# Antibody Edits at the Surface of the Protease Prp

Target, the ribosomal processing cysteine protease Prp from Furfurilactobacillus: MIKVDISRNAKRQPVRFVMTGHAGAGDYGEDIVCAAASVLAITTVNALDEIAGVHPTISSDDDNGGFLEVVINDRNQAAETILATFILGMTQVAQKYTQFVTISDGHIN

Starting antibody Fv, with heavy and light chains each numbered sequentially: VH: QVQLQQSGPELVRPGVSVKISCKGSGYIFELHSIHWVKQSHAESLEWIGVIYGFSGEGNYNQKFKDKATMTVDISSSTAYLELARLTSEDSAIYYCARKDTDYNVLGYWGQGTLVTVSS VL: DIVMTQTPKFLLVSAGDKVTITCKASQSVRNQVTWYQQKPGQSPKLLIYYATNRAAGVPDRFTGSGYGTDFTFTISTVQAEDLAVYFCQQDYQRPLTFGGGTKVEIK

This is the structural model for those sequences.
């Protein structure tokens, strides 16, 4: 199970996302879902830097069950668009593959 | 296969400017930034800055802001580093580097361009 | 600027020895530390990203650990081909900064 957790600030802007887990250990079919989620996350991280010119804080640990944390410190309109696209894409993956991906959005403390 | 090919060694006199090049191949050049790194000694690496292919904008280490100018030419897939008013302290190997997008850290490096400022 | 203080500056070891290199950041960089190897006459080569993850093709003898300010890079069983200068680097905050390097020689 891949778990995606989106955190938003008081203005409802995404400020952090965390991805944990694997789609499955079984190697077939489920690997397509894991690849889709991973490409969305990795592309988003790269686009925030390369396209939007912002420098997010990234924590990653691939050896202990898969972990990626991305904190958005700097913001501009391009970064907002990239993050909205990420959330849209990840929501679509989670809706289609509910057995393998869950998404939690809007964690306000 | 991502490759970064830098221009050859430069032997220059003090006070002159030099412009070194970094040609990228094996990828879509305008979607990736080029970082520049100075190596004065075997054990001294300094980040000069980054130039973004998509926007053409640069972000400079303040230490190099009056020394270095970074540019890109998308049509030739080439990044440039120009060093102004050279002194002996500018003698170094200059690397261009690109992030490995799998890891989001600098993973592809040019071969380096030796700049020697004769005094 | 975040200062990366790398120690030791030089190691002379025998093949099979354990090599331990440390980097201390002047403020927290979380896990945003990268380790590079630079063999004589070559460009830096990525070994470890985000403090602990090996890049593809990097042998198991190379490991990294740490979080915050204190980071360690280890070669468990050094081989003759590991003769190089090793650098830590942070990218938590710009400008990017490197450690002063550790020259590892094999006798």
């Amino acid at each position: 199970m891949i778990k995606v957790d989106i955190s938003r600030n008081a203005k409802r802007q995404p400020v952090r996302f965390v991805m944990t887990g694997h789609a499955g250990a079984g190697d077939y079919g489920e690997d397509i879902v894991c690849a889709a989620a991973s490409v969305l996350a990795i592309t988003t991280v790269n686009a925030l830097d390369e396209i939007a010119g912002v420098h997010p804080t990234i924590s990653s640990d691939d050896d202990n069950g898969g972990f990626l944390e991305v904190v958005i410190n700097d913001r501009n309109q391009a970064a907002e668009t990239i993050l909205a696209t990420f959330i849209l894409g990840m929501t679509q993956v989670a809706q289609k593959y509910t057995q393998f991906v869950t998404i939690s959005d809007g964690h306000i403390n | 296969q991502v490759q970064l090919q830098q221009s050859g060694p430069e032997l220059v006199r003090p006070g002159v400017s030099v412009k070194i090049s970094c040609k990228g191949s094996g990828y879509i050049f305008e979607l990736h930034s080029i970082h520049w790194v100075k190596q004065s000694h075997a054990e001294s690496l300094e980040w000069i800055g980054v130039i973004y292919g998509f926007s053409g904008e640069g972000n400079y280490n303040q230490k190099f802001k009056d020394k270095a100018t970074m540019t890109v030419d998308i049509s030739s897939s080439t990044a440039y580093l120009e060093l102004a008013r050279l002194t002996s302290e500018d003698s170094a190997i200059y690397y261009c580097a690109r992030k490995d997008t799998d890891y989001n850290v600098l993973g592809y490096w040019g071969q380096g361009t030796l700049v020697t400022v004769s005094s | 600027d975040i200062v990366m203080t790398q120690t030791p500056k030089f190691l002379l070891v025998s093949a099979g020895d354990k090599v331990t290199i440390t980097c201390k950041a002047s403020q927290s960089v979380r896990n945003q530390v990268t380790w590079y190897q630079q063999k004589p006459g070559q460009s830096p080569k990525l070994l470890i990203y985000y403090a602990t993850n090996r890049a593809a093709g990097v042998p198991d003898r190379f490991t990294g650990s740490g979080y915050g300010t204190d980071f360690t890079f280890t070669i468990s069983t050094v081989q003759a081909e590991d003769l190089a200068v090793y650098f830590c680097q942070q990218d938590y905050q710009r400008p990017l900064t490197f450690g002063g390097g550790t020259k590892v020689e094999i006798k």

All structures and binding outcomes described here are computed predictions, and none has been measured in an experiment.

## The heavy chain at target D49 and E50

The first mutant combines heavy Y52R, heavy K99R and light N53R, and is predicted to be harmless but no improvement, so the starting design remains the baseline. Heavy R52 gives up the tyrosine's hydrogen bond to target D49 and lies against E50, I51 and G53. Heavy R99 preserves the salt bridge to target D49, and light R53 adds one to D62. More positive charge beside these acidic residues brings no net benefit here.

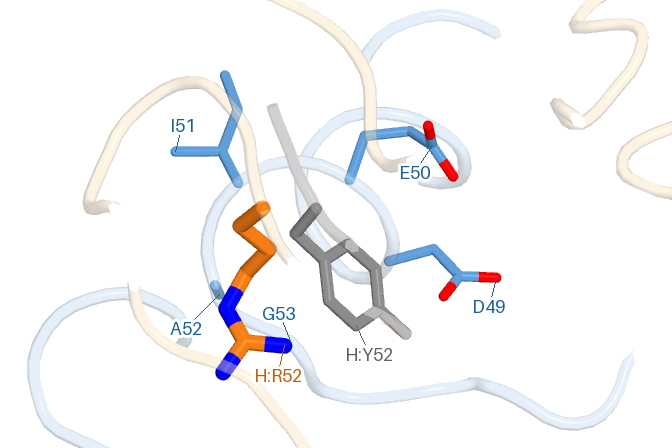
Heavy Y52R beside target D49, E50, I51 and G53, with the old side chain in gray, the new one in orange and the target's residues in blue. Only one of the repeated predictions is pictured each time, with dashes for its possible hydrogen bonds; only those that persist from model to model count as bonds in the text.

Heavy S33Y and Y52A, together with light Y50R, are predicted to be severely harmful. The mutant cannot be placed reliably on the target, so its contacts are unknown. In the baseline, heavy S33 hydrogen-bonds to target E50 through backbone and side chain, heavy Y52 covers D49, E50 and G53, and light Y50 rests on S60. Crowding at the serine's site and the loss of aromatic packing are both plausible causes.

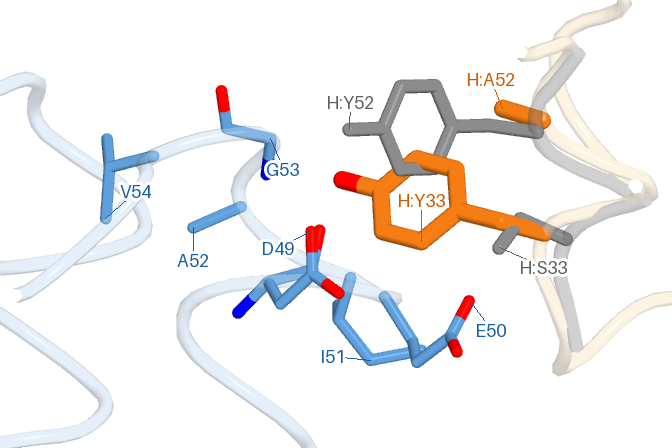
Heavy S33Y and Y52A, overlaid on the baseline pose near target residues D49 to V54.

A mutant carrying heavy L31P, S33P and T101A is also predicted to be very harmful, and its position on the target is uncertain. Heavy L31 makes little contact in the baseline, whereas heavy S33 and T101 use their backbones to bond to target E50 and N46, respectively. Proline lacks an amide hydrogen and restricts the backbone, so the prolines may disrupt how the first heavy loop meets the target.

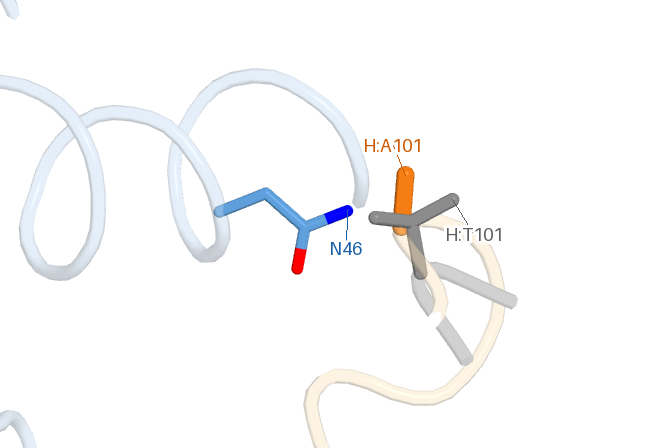
Heavy T101A next to target N46.

Pairing heavy Y52R with heavy T101S is predicted to be harmful. The arginine again lacks the tyrosine's contacts with target D49. The serine keeps the backbone hydrogen bond to target N46 but, without threonine's methyl group, no longer packs against it. Either loss could contribute.

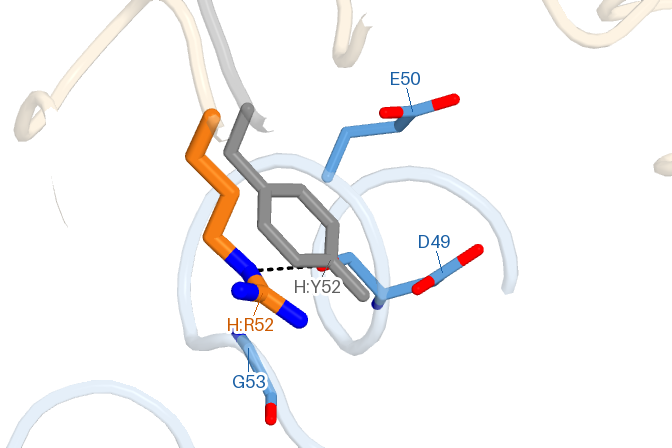
Heavy Y52R with target D49, E50 and G53.

For heavy K99F with light Y50K, the predicted harm is large, and no dependable arrangement of the complex emerges. Phenylalanine cannot reproduce the salt bridge from heavy K99 to target D49 and may leave that carboxylate poorly compensated. The light edit also removes a ring from target S60, so the cause is not isolated.

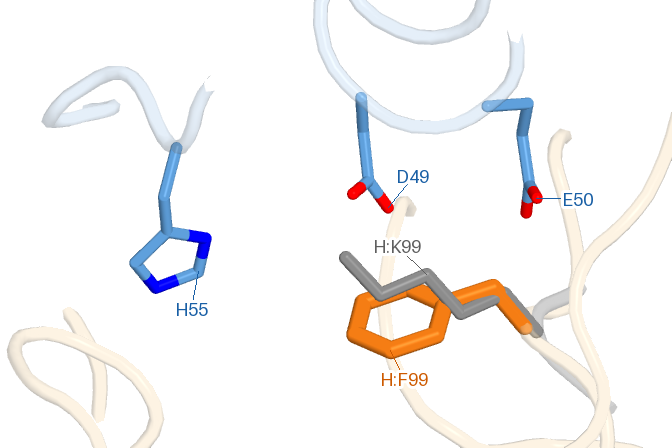
Heavy K99F, overlaid on the baseline pose near target D49, E50 and H55.

## Packing along the target's helix and strand

Heavy N104R with light Y92F is predicted to be helpful, and this mutant becomes the baseline. Where the asparagine only grazes target V45, N46 and I58, the longer arginine packs against V45. Light F92 stays on target T57 without the tyrosine's hydroxyl. Better coverage of the valine may explain the gain, which comes even though heavy Y52 loses its contacts with target D49 and light Q32 its packing on I58.

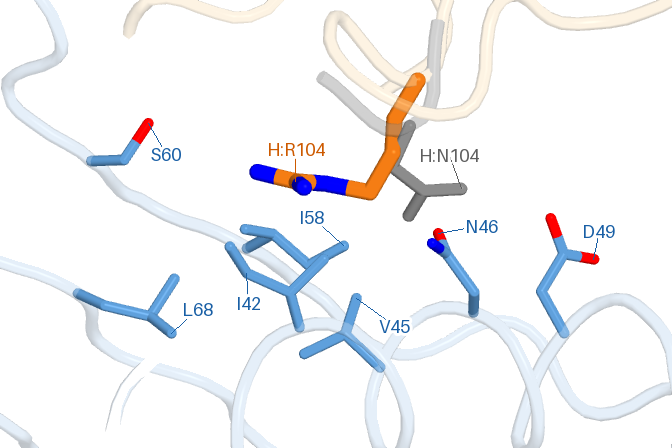
Heavy N104R among target I42, V45, N46, D49 and I58.

The next mutant carries heavy Y52F and light R30L, a pair that is predicted to be helpful and is carried forward. Heavy F52 covers target E50 and G53 as the tyrosine does, and a hydroxyl that no longer bonds to D49 is probably dispensable. Light L30 surrenders a salt bridge to target E69 for faint contact with T57 and S59, while light R94 gains a hydrogen bond to the backbone of target G53. These contacts explain the improvement only in part.

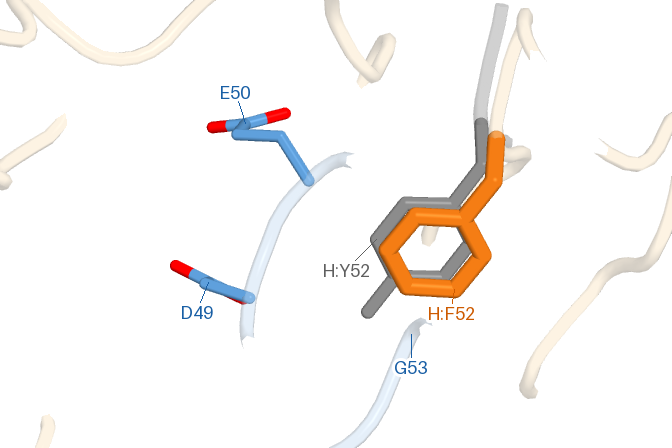
Heavy Y52F beside target D49, E50 and G53.

Together, heavy R104M, light N31D and light N53A are predicted to be harmful. The methionine keeps contact with target V45 but trades I58 for I42. Light D31 packs against target S59 and bonds to the backbone of S60, while light A53 loses a marginal contact with D62. The contacts give no clear cause, although an added carboxylate may be unwelcome near the target's acidic stretch from D61 to D63.

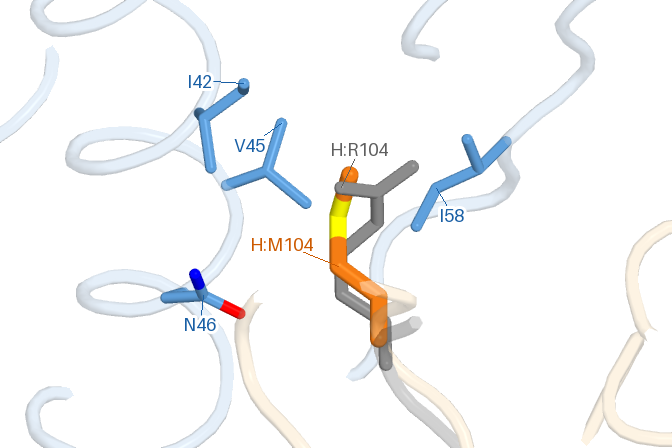
Heavy R104M with target I42, V45, N46 and I58.

Heavy T101L, heavy R104I and light Q32S are predicted to be helpful as a set, and all enter the baseline. Heavy L101 retains the backbone bond and packing at target N46 and now reaches E50, while heavy I104 keeps V45 but releases I58. Light S32 loses the glutamine's hydrogen bond to the backbone of target I58. However, light N31 gains packing and a hydrogen bond at target S59, and light Y49 bonds to D62. The benefit may come from broader nonpolar contact on the helix, a closer fit along the strand, or both.

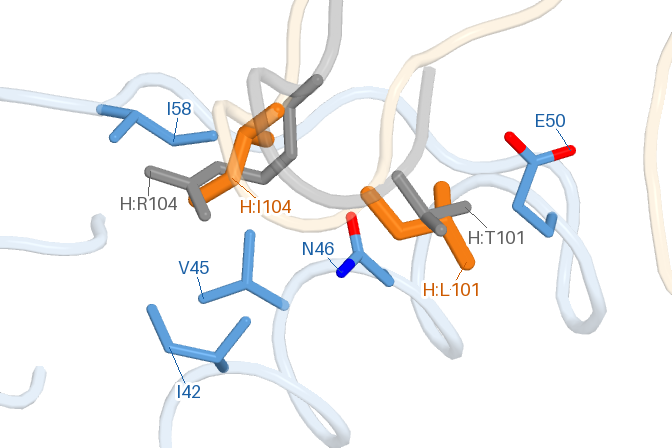
Heavy R104I and T101L near target I42, V45, N46, E50 and I58.

## The loops around target E50 to D62

Against this baseline, heavy S33K with light N31W is predicted to be severely harmful, leaving the complex without a trustworthy geometry. Both edits replace small hydrogen-bonding residues with large ones: heavy S33 bonds to target E50, and light N31 to S59 and the backbone of S60. Lysine might seem a natural partner for glutamate, but a shortage of room at either site could outweigh that attraction.

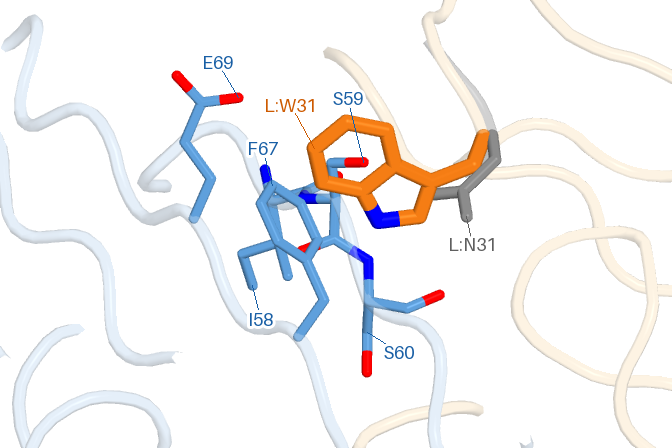
Light N31W, overlaid on the baseline pose near target I58, S59, S60, F67 and E69.

Editing the third light loop with D91Y, F92S and L96H is predicted to be harmful. Light Y91 preserves the backbone bond to target H55, and light H96, like the leucine, only brushes that residue. Light S92 loses the ring's packing on target T57, and the bonds from light Y49 and N53 to target D62 also disappear. This suggests that changes in one loop can unsettle contacts farther along the strand.

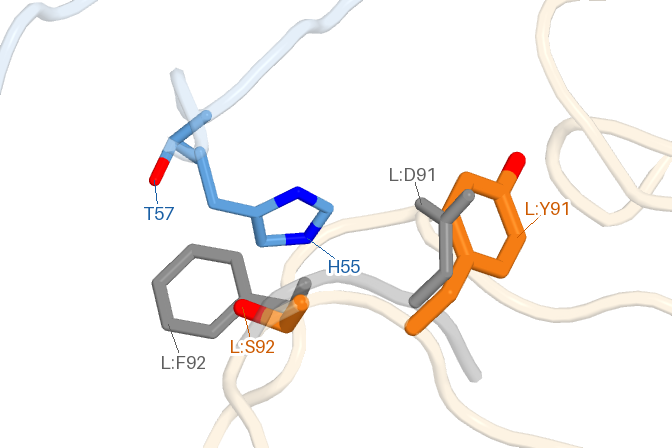
Light F92S and D91Y beside target H55 and T57.

The combination of heavy F54E, light N31D and light F92M is predicted to be very harmful, and its contacts cannot be assigned with confidence. In the baseline, heavy F54 lies on target I51, a nonpolar side chain that would suit glutamate poorly. The mutant also adds negative charge against an acidic surface and removes the ring from target T57, so several explanations remain open.

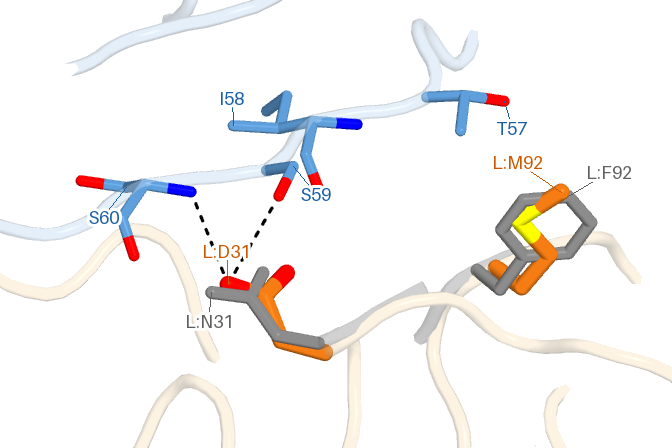
Light N31D and F92M along target residues T57 to S60.

Heavy F54L with light Y49N and Y50M is predicted to be harmless, though without advantage, and the baseline is unchanged. Leucine takes over the packing on target I51, which suggests that this site needs nonpolar bulk more than a ring. Light M50 keeps target I58 but loses S60, and neither light N49 nor light N53 bonds to D62. Those hydrogen bonds therefore appear dispensable, at least in this combination.

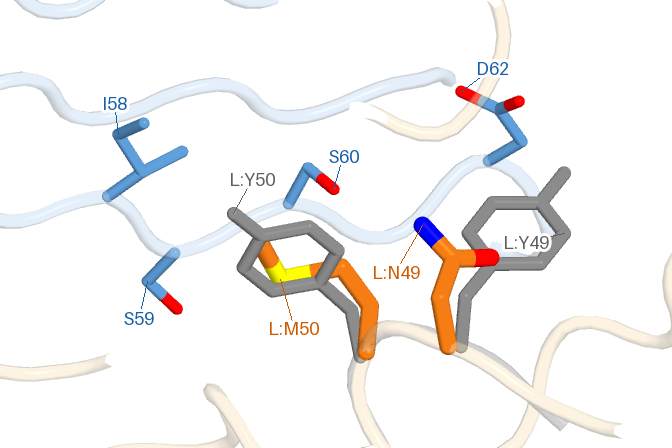
Light Y50M and Y49N with target I58, S59, S60 and D62.

Severe harm is predicted for heavy K99P with light R94S, a mutant with no well-defined placement on the target. Both original residues form salt bridges with target D49, and light R94 also bonds to the backbone of G53 and lies against H55. Depriving the aspartate of its positive partners is a likely cause, although proline may also distort the third heavy loop.

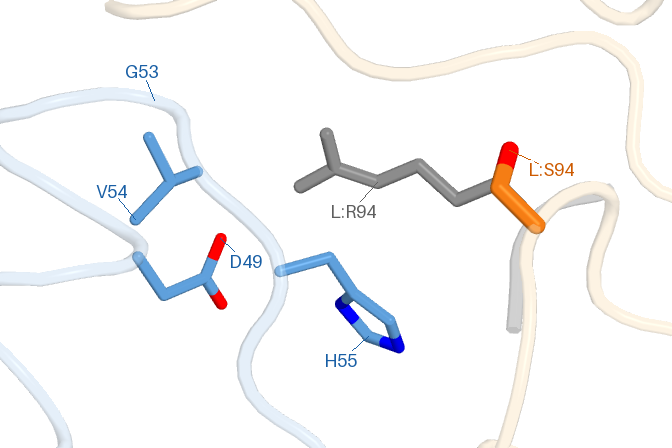
Light R94S, overlaid on the baseline pose near target D49, G53, V54 and H55.

The mutant with heavy S33Y, light N53S and light Q93I is predicted to be very harmful as well, again without a reliable structure for the complex. Light Q93 scarcely meets target H55 in the baseline, and the bond from light N53 to the backbone of D62 already appears expendable. Suspicion thus falls on heavy S33Y, which removes the serine hydroxyl from target E50, though this edit is never tested alone.

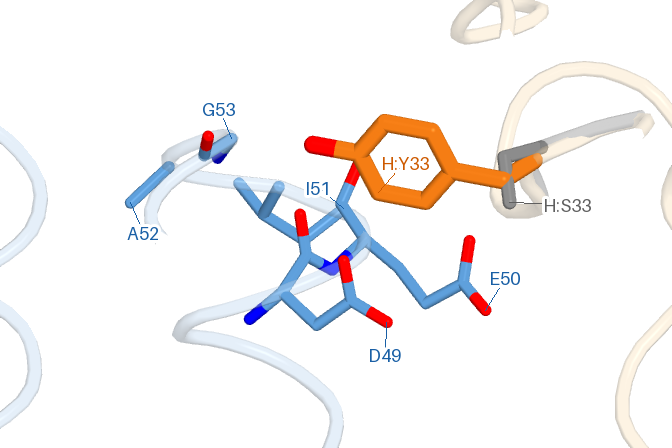
Heavy S33Y, overlaid on the baseline pose near target residues D49 to G53.

Heavy L31F with light Y50W is predicted to be harmful. Heavy F31 remains at the fringe of target E50, and light W50 covers I58 and S60 just as the tyrosine does. The larger side chains find no new partners, while heavy L101 loses its packing on target E50, perhaps because the extra bulk shifts the antibody slightly.

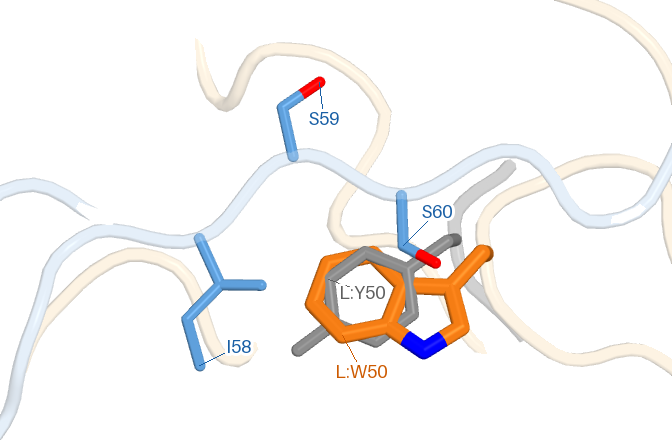
Light Y50W beside target I58, S59 and S60.

## The third loops at target N46 and D49

Reverting heavy L101 to threonine (L101T) alongside light R94K is predicted to be severely harmful. The threonine keeps its contacts with target N46 but does not reach E50. Despite its positive charge, light K94 forms neither the salt bridge to target D49 nor the bond to G53, and it only skims H55. Since earlier baselines accommodate heavy T101, the loss of arginine's long reach and branched hydrogen-bonding group probably accounts for much of the harm.

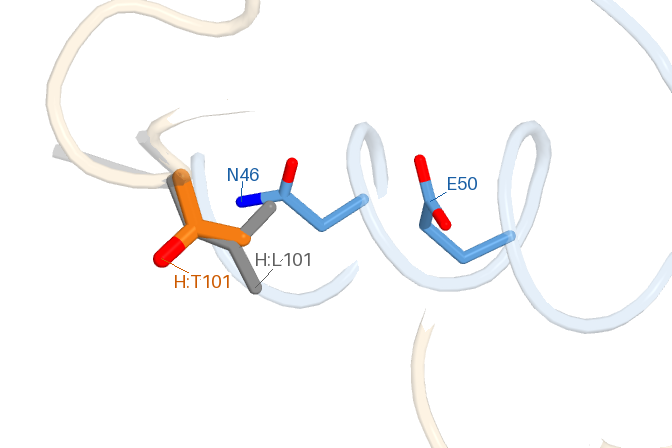
Heavy L101T with target N46 and E50.

Heavy L101F, light N53A and light R94D are likewise predicted to be very harmful. Heavy F101 holds on to target N46 and exchanges E50 for I42, and heavy I104 gains contact with I58, but the light chain's bonds to D62 vanish. Light D94 retains only a glancing contact with target H55. Replacing a salt-bridge partner of target D49 with a like charge plausibly costs more than the new packing returns.

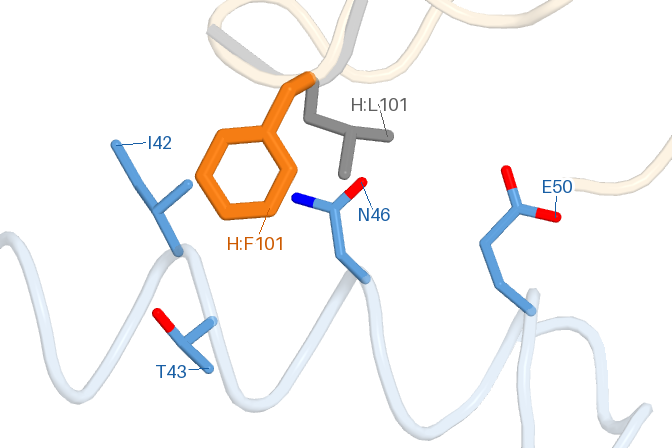
Heavy L101F among target I42, T43, N46 and E50.

## The interface as a whole

The best design carries heavy Y52F, T101L and N104I with light R30L, Q32S and Y92F, and it is predicted to be a far better binder than the starting antibody.

Its sequence is: VH: QVQLQQSGPELVRPGVSVKISCKGSGYIFELHSIHWVKQSHAESLEWIGVIFGFSGEGNYNQKFKDKATMTVDISSSTAYLELARLTSEDSAIYYCARKDLDYIVLGYWGQGTLVTVSS VL: DIVMTQTPKFLLVSAGDKVTITCKASQSVLNSVTWYQQKPGQSPKLLIYYATNRAAGVPDRFTGSGYGTDFTFTISTVQAEDLAVYFCQQDFQRPLTFGGGTKVEIK

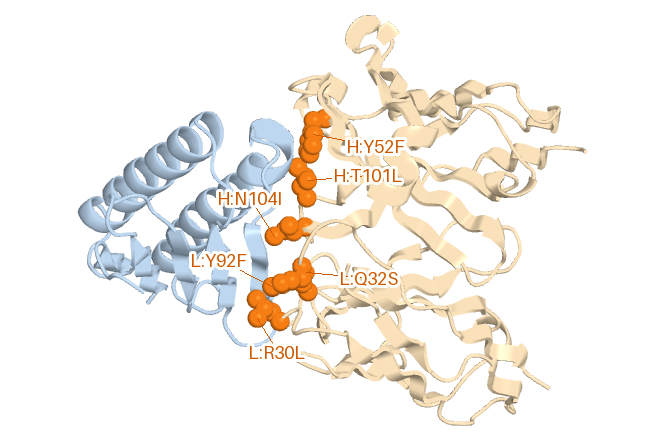
The whole final complex, with the target in pale blue, the antibody in pale orange and the side chains that differ from the start as orange spheres.

The predictions favor a precise polar core around target D49 and E50. It consists of a small hydrogen-bonding serine at heavy 33, a positive side chain at heavy 99 (lysine, or apparently arginine), and an arginine at light 94 that spans target D49, G53 and H55. Every mutant that alters heavy S33 or light R94 fares much worse, although each carries other edits too.

Around this core, the predictions favor nonpolar packing: phenylalanine at heavy 52 over target E50 and G53, phenylalanine or leucine at heavy 54 on I51, leucine at heavy 101 across N46 and E50, and isoleucine at heavy 104 on V45. Along the target's strand, they favor a ring at light 92 on T57, a compact polar residue such as asparagine at light 31 for S59 and S60, and tyrosine or methionine at light 50 on I58. Polar contacts to target D62 and E69 appear negotiable.

The changes to avoid, as far as grouped edits can show, are bulk or proline at heavy 33, loss of charge at heavy 99, replacement of light R94 even by lysine, tryptophan at light 31 or 50, and new acidic residues facing this already acidic surface.